Researcher: The target is a putative polyhydroxyalkanoic acid system protein from Hydrocarboniphaga, possibly just one domain of it: MADIEVVRAHGRSVAEARQIVDGLIGKLAKEFDLKHAWDGDTLKFERSGLSGQMAITAQDVKISAKLGMLLKPMKGRIEKEILGMLDRKLA

The starting design is a 65-residue minibinder: SEEEREREEDEEDLLRAYREMAESFRRIVKRNGDRKFTDEDIREFNDIARAIIKFLRFLRRERKQ

Predicted structure:
């Protein structure tokens, strides 16, 4: 069961949303030692203590993530920032 | 200025986050017999703590443009 589950509608095409996400994950990978890979329109990501995926459809983006024990206290902060970023970039 | 206050508040929140993680780390080690912190235990905590603080800063920056 995922620790974080976020769903947000977006106003973009799948291709545009994917391109925006790909730019963001490229920056994250550089700074956070985060492995990532696309499986169709689903971005999978992983590092020690944090893993998950972002699935892009024509209507929305769905993020699910699991947190290791040290990151569980951070769940609320992570969710808040993910939601804010999705609202900023994909609306 | 308002921007300076927001940055200070964000940094205060990151310090609270770090302290919460440190407390969580201490509880985990205590559960496993707390007489020794190994170098590996400390390295793992530092790696995760550094990563999540950078992650939160990155997301906050992206939200603000």
């Amino acid at each position: 069961m995922a620790d974080i589950e976020v769903v947000r509608a977006h106003g973009r095409s799948v291709a545009e949303a994917r391109q925006i996400v790909d730019g963001l994950i490229g920056k994250l990978a550089k700074e956070f030692d985060l492995k990532h890979a696309w499986d169709g329109d689903t971005l999978k990501f992983e590092r020690s203590g944090l893993s998950g995926q972002m699935a892009i459809t024509a209507q929305d983006v769905k993020i699910s993530a699991k947190l290791g024990m040290l990151l569980k206290p951070m769940k609320g902060r992570i969710e808040k920032e993910i939601l804010g970023m999705l609202d900023r970039k994909l609306a | 200025s308002e921007e300076e206050r927001e940055r200070e508040e964000d940094e205060e929140d990151l310090l609270r986050a770090y302290r919460e993680m440190a407390e969580s780390f201490r509880r985990i080690v205590k559960r496993n017999g707390d007489r020794k912190f190994t170098d590996e235990d400390i390295r793992e905590f530092n790696d995760i703590a550094r990563a999540i603080i950078k992650f939160l800063r990155f997301l906050r920056r992206e939200r603000k443009q």

How does it sit?

Modeller: Every structure and binding effect here is a prediction and may be mistaken. The binder's first helix lies against target Met69, Leu70, Met74 and Arg77, with salt bridges to that arginine from Asp13 and Glu20. Its second helix runs from target Leu70 and Leu71, past Leu28, Phe32 and Ile78, to charged partners including Lys27, Glu81 and Lys89.

Researcher: Does F55Y in the binder favour or disfavour binding?

Modeller: It strongly disfavours predicted binding. Phe55, on the second helix, rests against target Leu28, Phe32 and Ile78, and the variant has no reliable placement. The added hydroxyl probably suits these hydrophobic surroundings poorly.

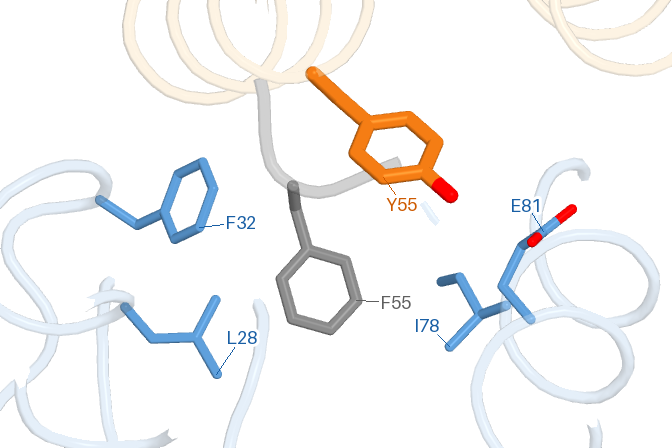
F55Y overlaid on the parent's pose near target Leu28, Phe32 and Ile78, with the old side chain gray, the new one orange and target residues blue. Here and below, any dashes link polar atoms that lie close in one sampled model; a bond that most other predictions lack is treated as absent in the text.

Researcher: Is K54Y with F55Y and L59M an upgrade?

Modeller: No, a large predicted downgrade. In the parent sequence, Lys54 touches target Phe32 and Leu59 touches target Glu81. The variant's position is uncertain, and since F55Y alone does similar damage, the other changes can't be judged.

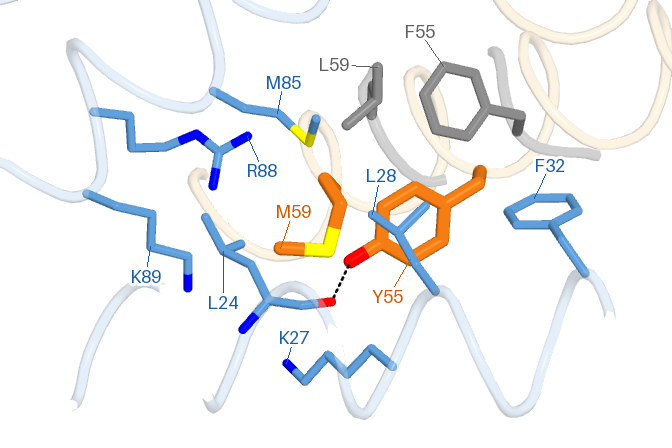
F55Y and L59M with target Leu28, Phe32 and Met85.

Researcher: Do D13Y, I48Y and F55Y together hurt binding?

Modeller: Yes, badly, by prediction. D13Y removes an acid paired with target Arg77, and I48Y adds bulk beside target Leu70 and Leu71. No convincing complex emerges, though Tyr55 could again account for that.

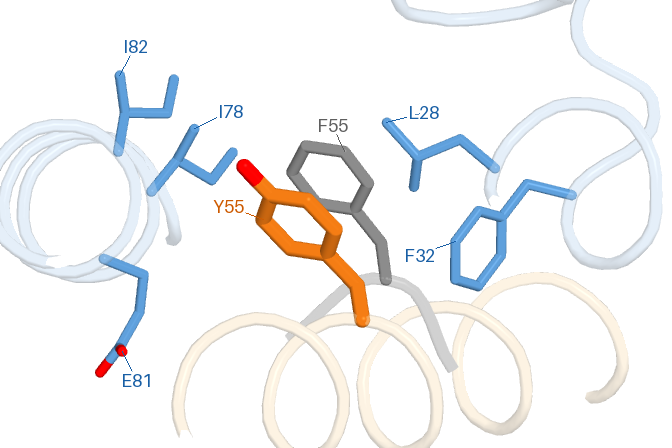
F55Y overlaid on the parent's pose near target Leu28, Phe32 and Ile78.

Researcher: Which way does A51E move binding?

Modeller: It disfavours binding in the model. Ala51, on the second helix, only grazes target Phe32 and Arg47. Glu51 forms a salt bridge with that arginine, and binder Lys54 gains one with target Glu31. But binder Ile48 loses target Leu71, and Ile52 loses target Ile78. The ion pairs apparently don't repay the lost hydrophobic packing.

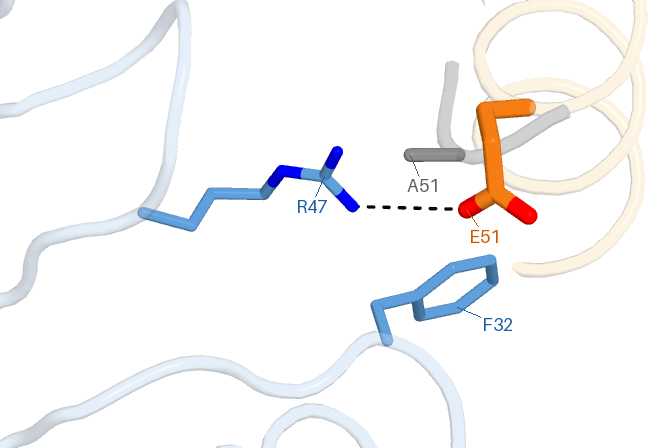
A51E beside target Phe32 and Arg47.

Researcher: Is I48F an upgrade?

Modeller: No, a predicted downgrade. Phe48 meets target Leu70 and Leu71 just as isoleucine does, while binder Ile52, a turn away, loses target Met74 and Ile78. The larger ring may prop the helix away from the surface.

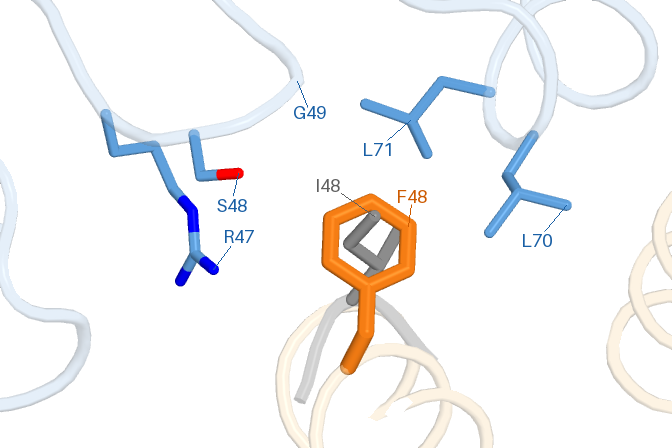
I48F beside target Leu70 and Leu71.

Researcher: Does combining M21F, F25W and K54Y hurt?

Modeller: Yes, modelled binding suffers greatly. Met21 and Phe25, on the first helix, cover target Met74 and Leu70 respectively, and Lys54 lies on target Phe32. With larger rings at all three, the binder finds no dependable fit. Crowding is plausible, but no single change can be blamed.

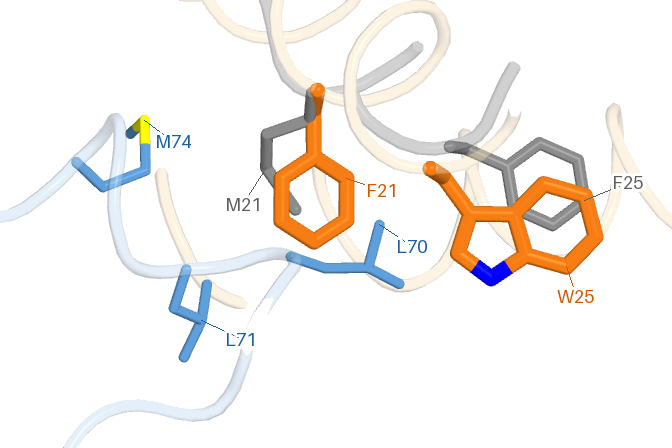
M21F and F25W overlaid on the parent's pose near target Leu70, Leu71 and Met74.

Researcher: Do D13W and M21W favour or disfavour binding?

Modeller: They heavily disfavour it, as computed, and leave the docking unresolved. Trp13 cannot replace the salt bridge to target Arg77, and Trp21 may be too bulky where flexible methionine meets target Met74.

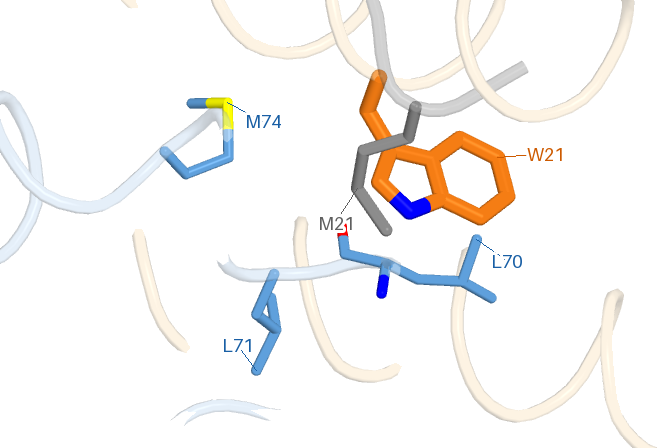
M21W with target Leu70, Leu71 and Met74.

Researcher: Is L59A an upgrade?

Modeller: Yes, a predicted upgrade. Ala59 keeps the leucine's contact with target Glu81 and adds target Met85. Binder Phe55, Phe58 and Glu62 also reach that methionine, although Leu56 loses target Ile78. Trimming the side chain seems to let the second helix settle around Met85. This variant becomes the parent sequence.

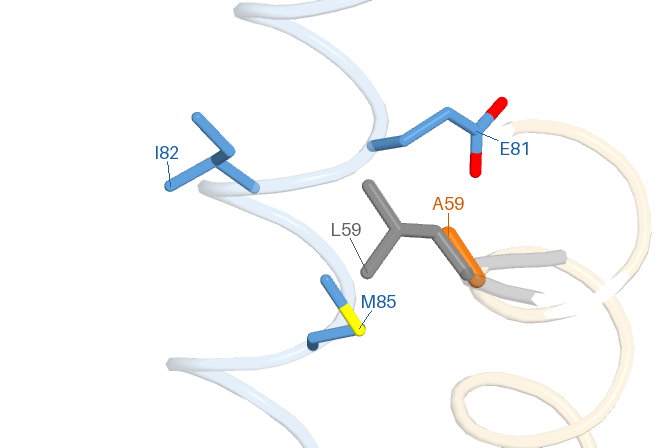
L59A beside target Glu81, Ile82 and Met85.

Researcher: Do D47R, A51L and L56H hurt binding?

Modeller: Yes, the predicted loss is large. Binder Asp47 pairs with target Arg47, whereas an arginine there has the same charge and holds no lasting contact. His56 gives up the leucine's packing on target Arg77. Leu51 extends from target Phe32 to Arg47 and Leu71, but binder Ala17 and Met21 lose target Met74. The losses probably outweigh that gain.

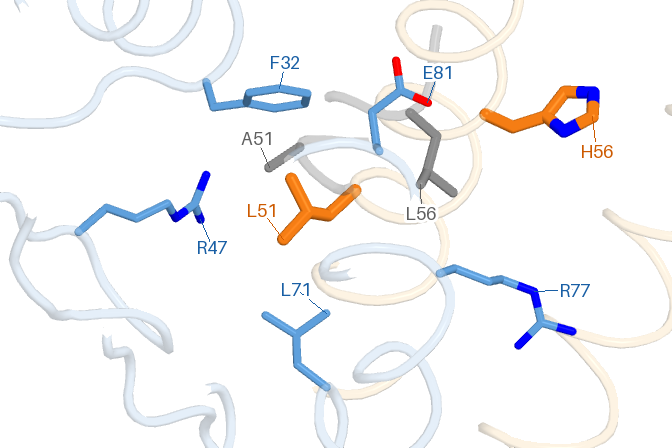
A51L and L56H with target Phe32, Arg47, Leu71 and Arg77.

Researcher: What do F37P and I48A do to binding?

Modeller: Together they favour it, according to the prediction. Binder position 37 is in a loop and stays clear of the target either way. Ala48 keeps target Leu70, but both it and binder Ile52 lose target Leu71. Meanwhile binder Met21 gains target Leu70, and Arg61 forms a salt bridge with target Glu31. Less bulk may allow reseating, or proline may steady the loop; the effects aren't separated. Both changes join L59A in the parent sequence.

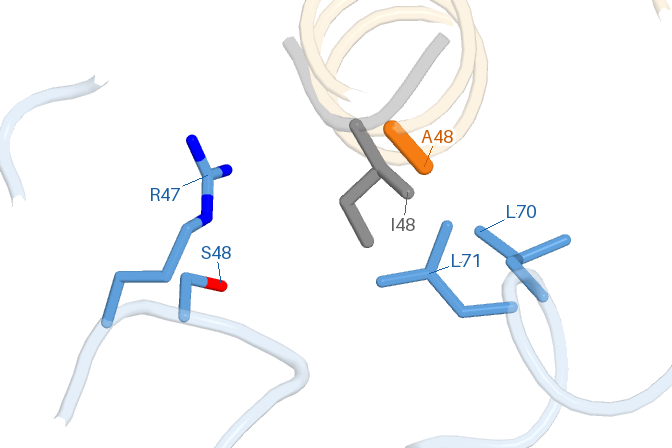
I48A beside target Leu70 and Leu71.

Researcher: Is F55N an upgrade?

Modeller: No, a steep downgrade in the model. Phe55 now touches target Leu28, Phe32, Ile78, Glu81 and Met85. With small, polar asparagine, no credible pose remains, presumably because it cannot fill that mostly hydrophobic space.

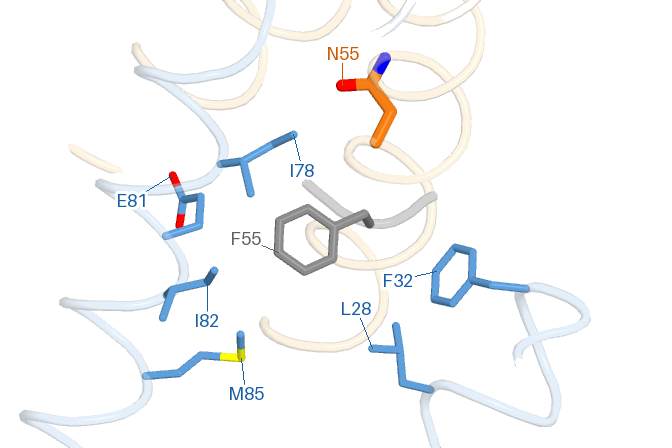
F55N overlaid on the parent's pose near target Leu28, Phe32, Ile78 and Met85.

Researcher: Does A51F with L56I hurt binding?

Modeller: Yes, it is expected to hurt. Phe51 reaches target Phe32, Arg47, Leu50 and Leu71, far beyond alanine, and Ile56 keeps target Arg77 while adding Glu81. However, binder Phe55 loses target Phe32, and Ala17 and Glu20 lose target Arg77, salt bridge included. The local gains may come at the first helix's expense.

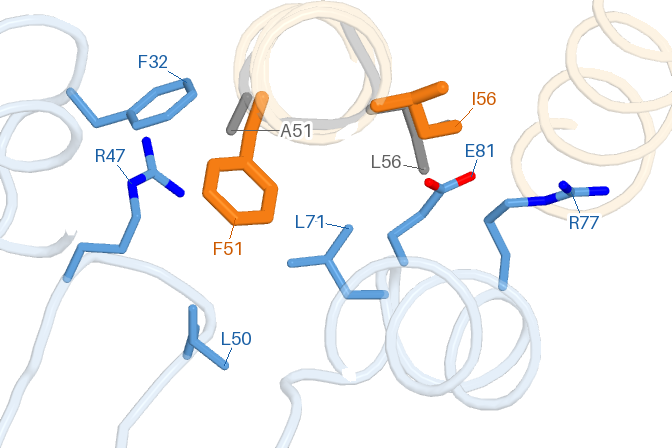
A51F and L56I with target Phe32, Arg47, Leu50, Leu71, Arg77 and Glu81.

Researcher: Does A51K favour or disfavour binding?

Modeller: It sharply disfavours predicted binding, with no trustworthy placement. Where alanine skims target Phe32 and Arg47, lysine would bring a positive charge near the arginine, so repulsion is a likely cause.

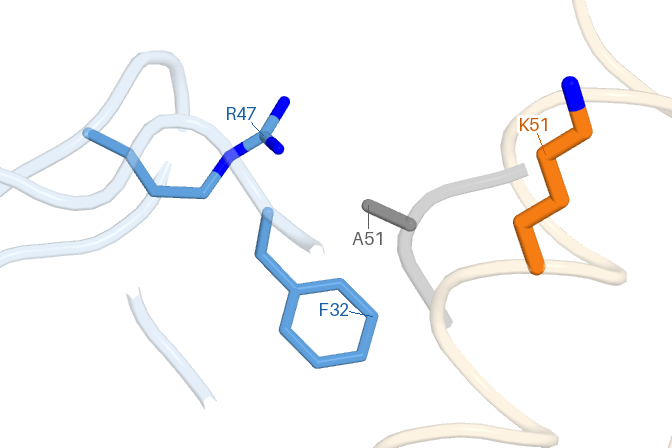
A51K overlaid on the parent's pose near target Phe32 and Arg47.

Researcher: Are A17F, E44Y and Q65G an upgrade together?

Modeller: No, a major computed downgrade. Phe17 meets the same target Met74 and Arg77 as alanine, and Tyr44 turns a glancing contact with target Leu70 into packing. At the binder's tip, Gly65 loses the glutamine's backbone hydrogen bond with target Arg88. Binder Ile52 regains target Leu71, while Leu56 loses target Arg77 and Ala59 loses target Glu81. These mixed shifts don't clearly explain so large a drop.

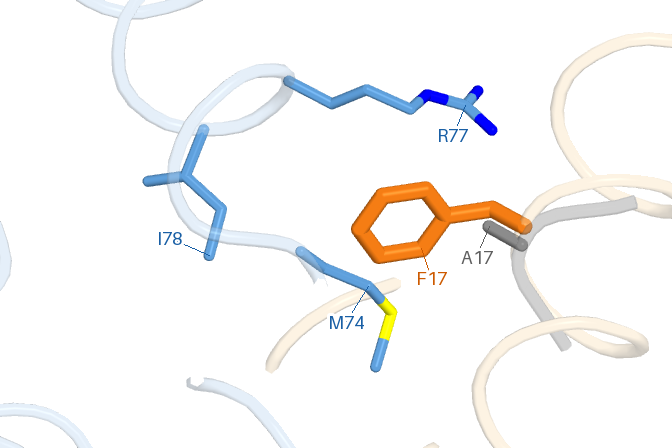
A17F beside target Met74, Arg77 and Ile78.

Researcher: Do A51P, A59E and K64D hurt binding?

Modeller: Yes, severely, in the prediction, and the binder's position becomes unclear. Pro51 may distort the second helix, while Glu59 puts an acid where alanine fits against target Glu81 and Met85. Lys64 only brushes target Arg88, so its replacement is harder to interpret.

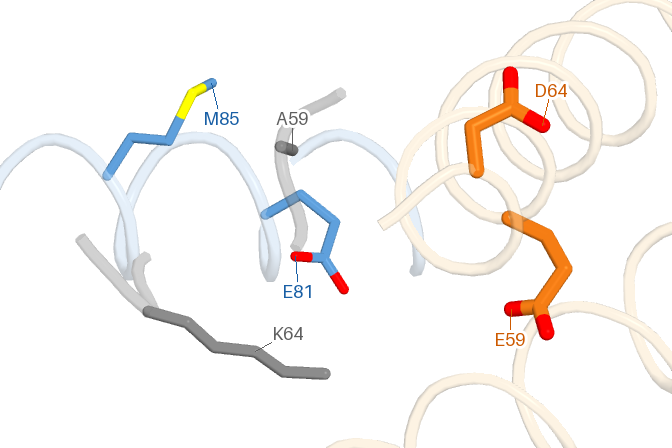
A59E and K64D overlaid on the parent's pose, with target Glu81 and Met85.

Researcher: Which way do L56I, R60Y and R63A move binding?

Modeller: They strongly disfavour modelled binding and yield no settled pose. In the parent sequence, Leu56 lies on target Arg77, Arg60 pairs with target Glu81, and Arg63 touches target Gly84 and makes a backbone hydrogen bond with target Arg88. Losing both arginines could loosen this end, though L56I may contribute.

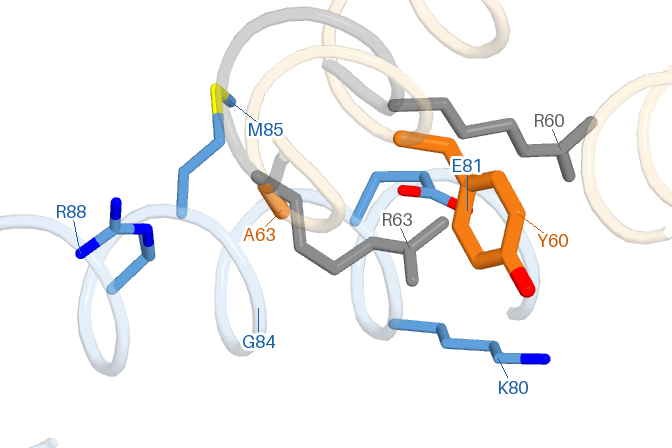
R60Y and R63A overlaid on the parent's pose near target Glu81, Gly84 and Arg88.

Researcher: Is F45W with F55D and A59L an upgrade?

Modeller: No, a large predicted downgrade, without a reliable complex. Trp45 enlarges a residue that hardly meets target Leu70, and Leu59 restores bulk beside target Met85. Asp55 is my main suspect, since it puts a charge where even asparagine is poorly tolerated.

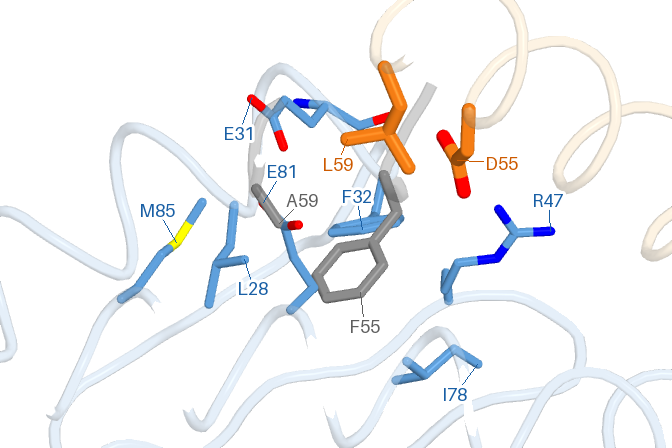
F55D and A59L with target Leu28, Phe32, Ile78, Glu81 and Met85.

Researcher: Do S24N, A51F and I52A hurt binding?

Modeller: No, they are predicted to help. Ser24, on the first helix, only skims target Pro73, while Asn24 packs against it and hydrogen-bonds to the backbone of target Met69. Phe51 again spans target Phe32, Arg47, Leu50 and Leu71. Ala52 gives up the isoleucine's packing on target Met74 and Ile78. Binder Ala48 gains target Leu71, though Phe55 loses target Phe32 and Met21 loses target Leu70. Since A51F fares worse alongside L56I, its neighbours seem to matter. Ala52 may make room for the ring, but no change is isolated. All three are kept.

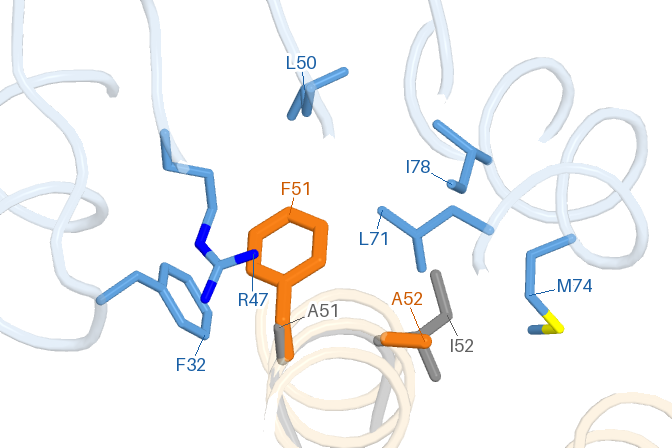
A51F and I52A with target Phe32, Arg47, Leu50, Leu71, Met74 and Ile78.

Researcher: Which design is best overall?

Modeller: That last variant, carrying S24N, F37P, I48A, A51F, I52A and L59A. Its interface is confidently modelled, and its predicted binding is far better than the starting design's. Its sequence is: SEEEREREEDEEDLLRAYREMAENFRRIVKRNGDRKPTDEDIREFNDAARFAIKFLRFARRERKQ

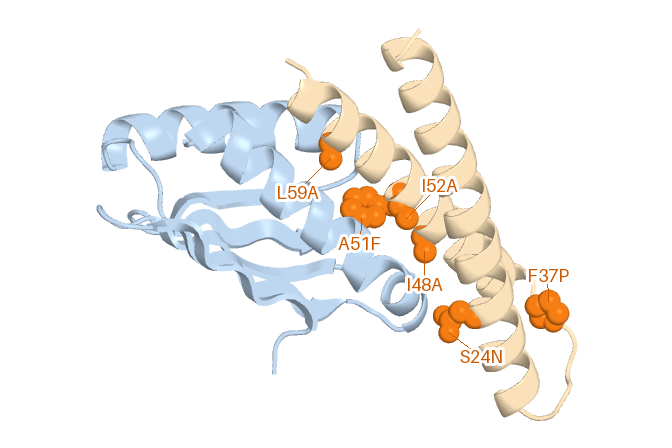
The final complex, with the target pale blue, the binder pale orange and side chains that differ from the start as orange spheres.

Researcher: What does this target want from a binder?

Modeller: The predictions favour hydrophobic rings with small neighbours on the second helix. Binder Phe55 sits against target Leu28, Ile78 and Met85, with Phe58 alongside, and alanine at 59 appears to leave room for that methionine. Phe51 covers target Phe32, Leu50 and Leu71, and is favoured in combination with Asn24 and alanines at 48 and 52. On the first helix, Ala17, Met21 and Phe25 cover target Met74 and Leu70, while Asn24 bonds to the target backbone.

Around that core, the favoured design matches charges: binder Asp13 and Glu20 with target Arg77, Asp47 with target Arg47, Arg60 and Arg63 with target Glu81, Arg61 with target Glu31, and Glu62 with target Lys27 and Lys89.

The predictions argue against polar groups at binder position 55, even tyrosine's hydroxyl, against either charge at 51, and against phenylalanine at 48. Large rings at 17 or 21 also look unfavourable, though they appear only alongside other changes. A new contact seems worthwhile only if the rest of the interface stays well seated.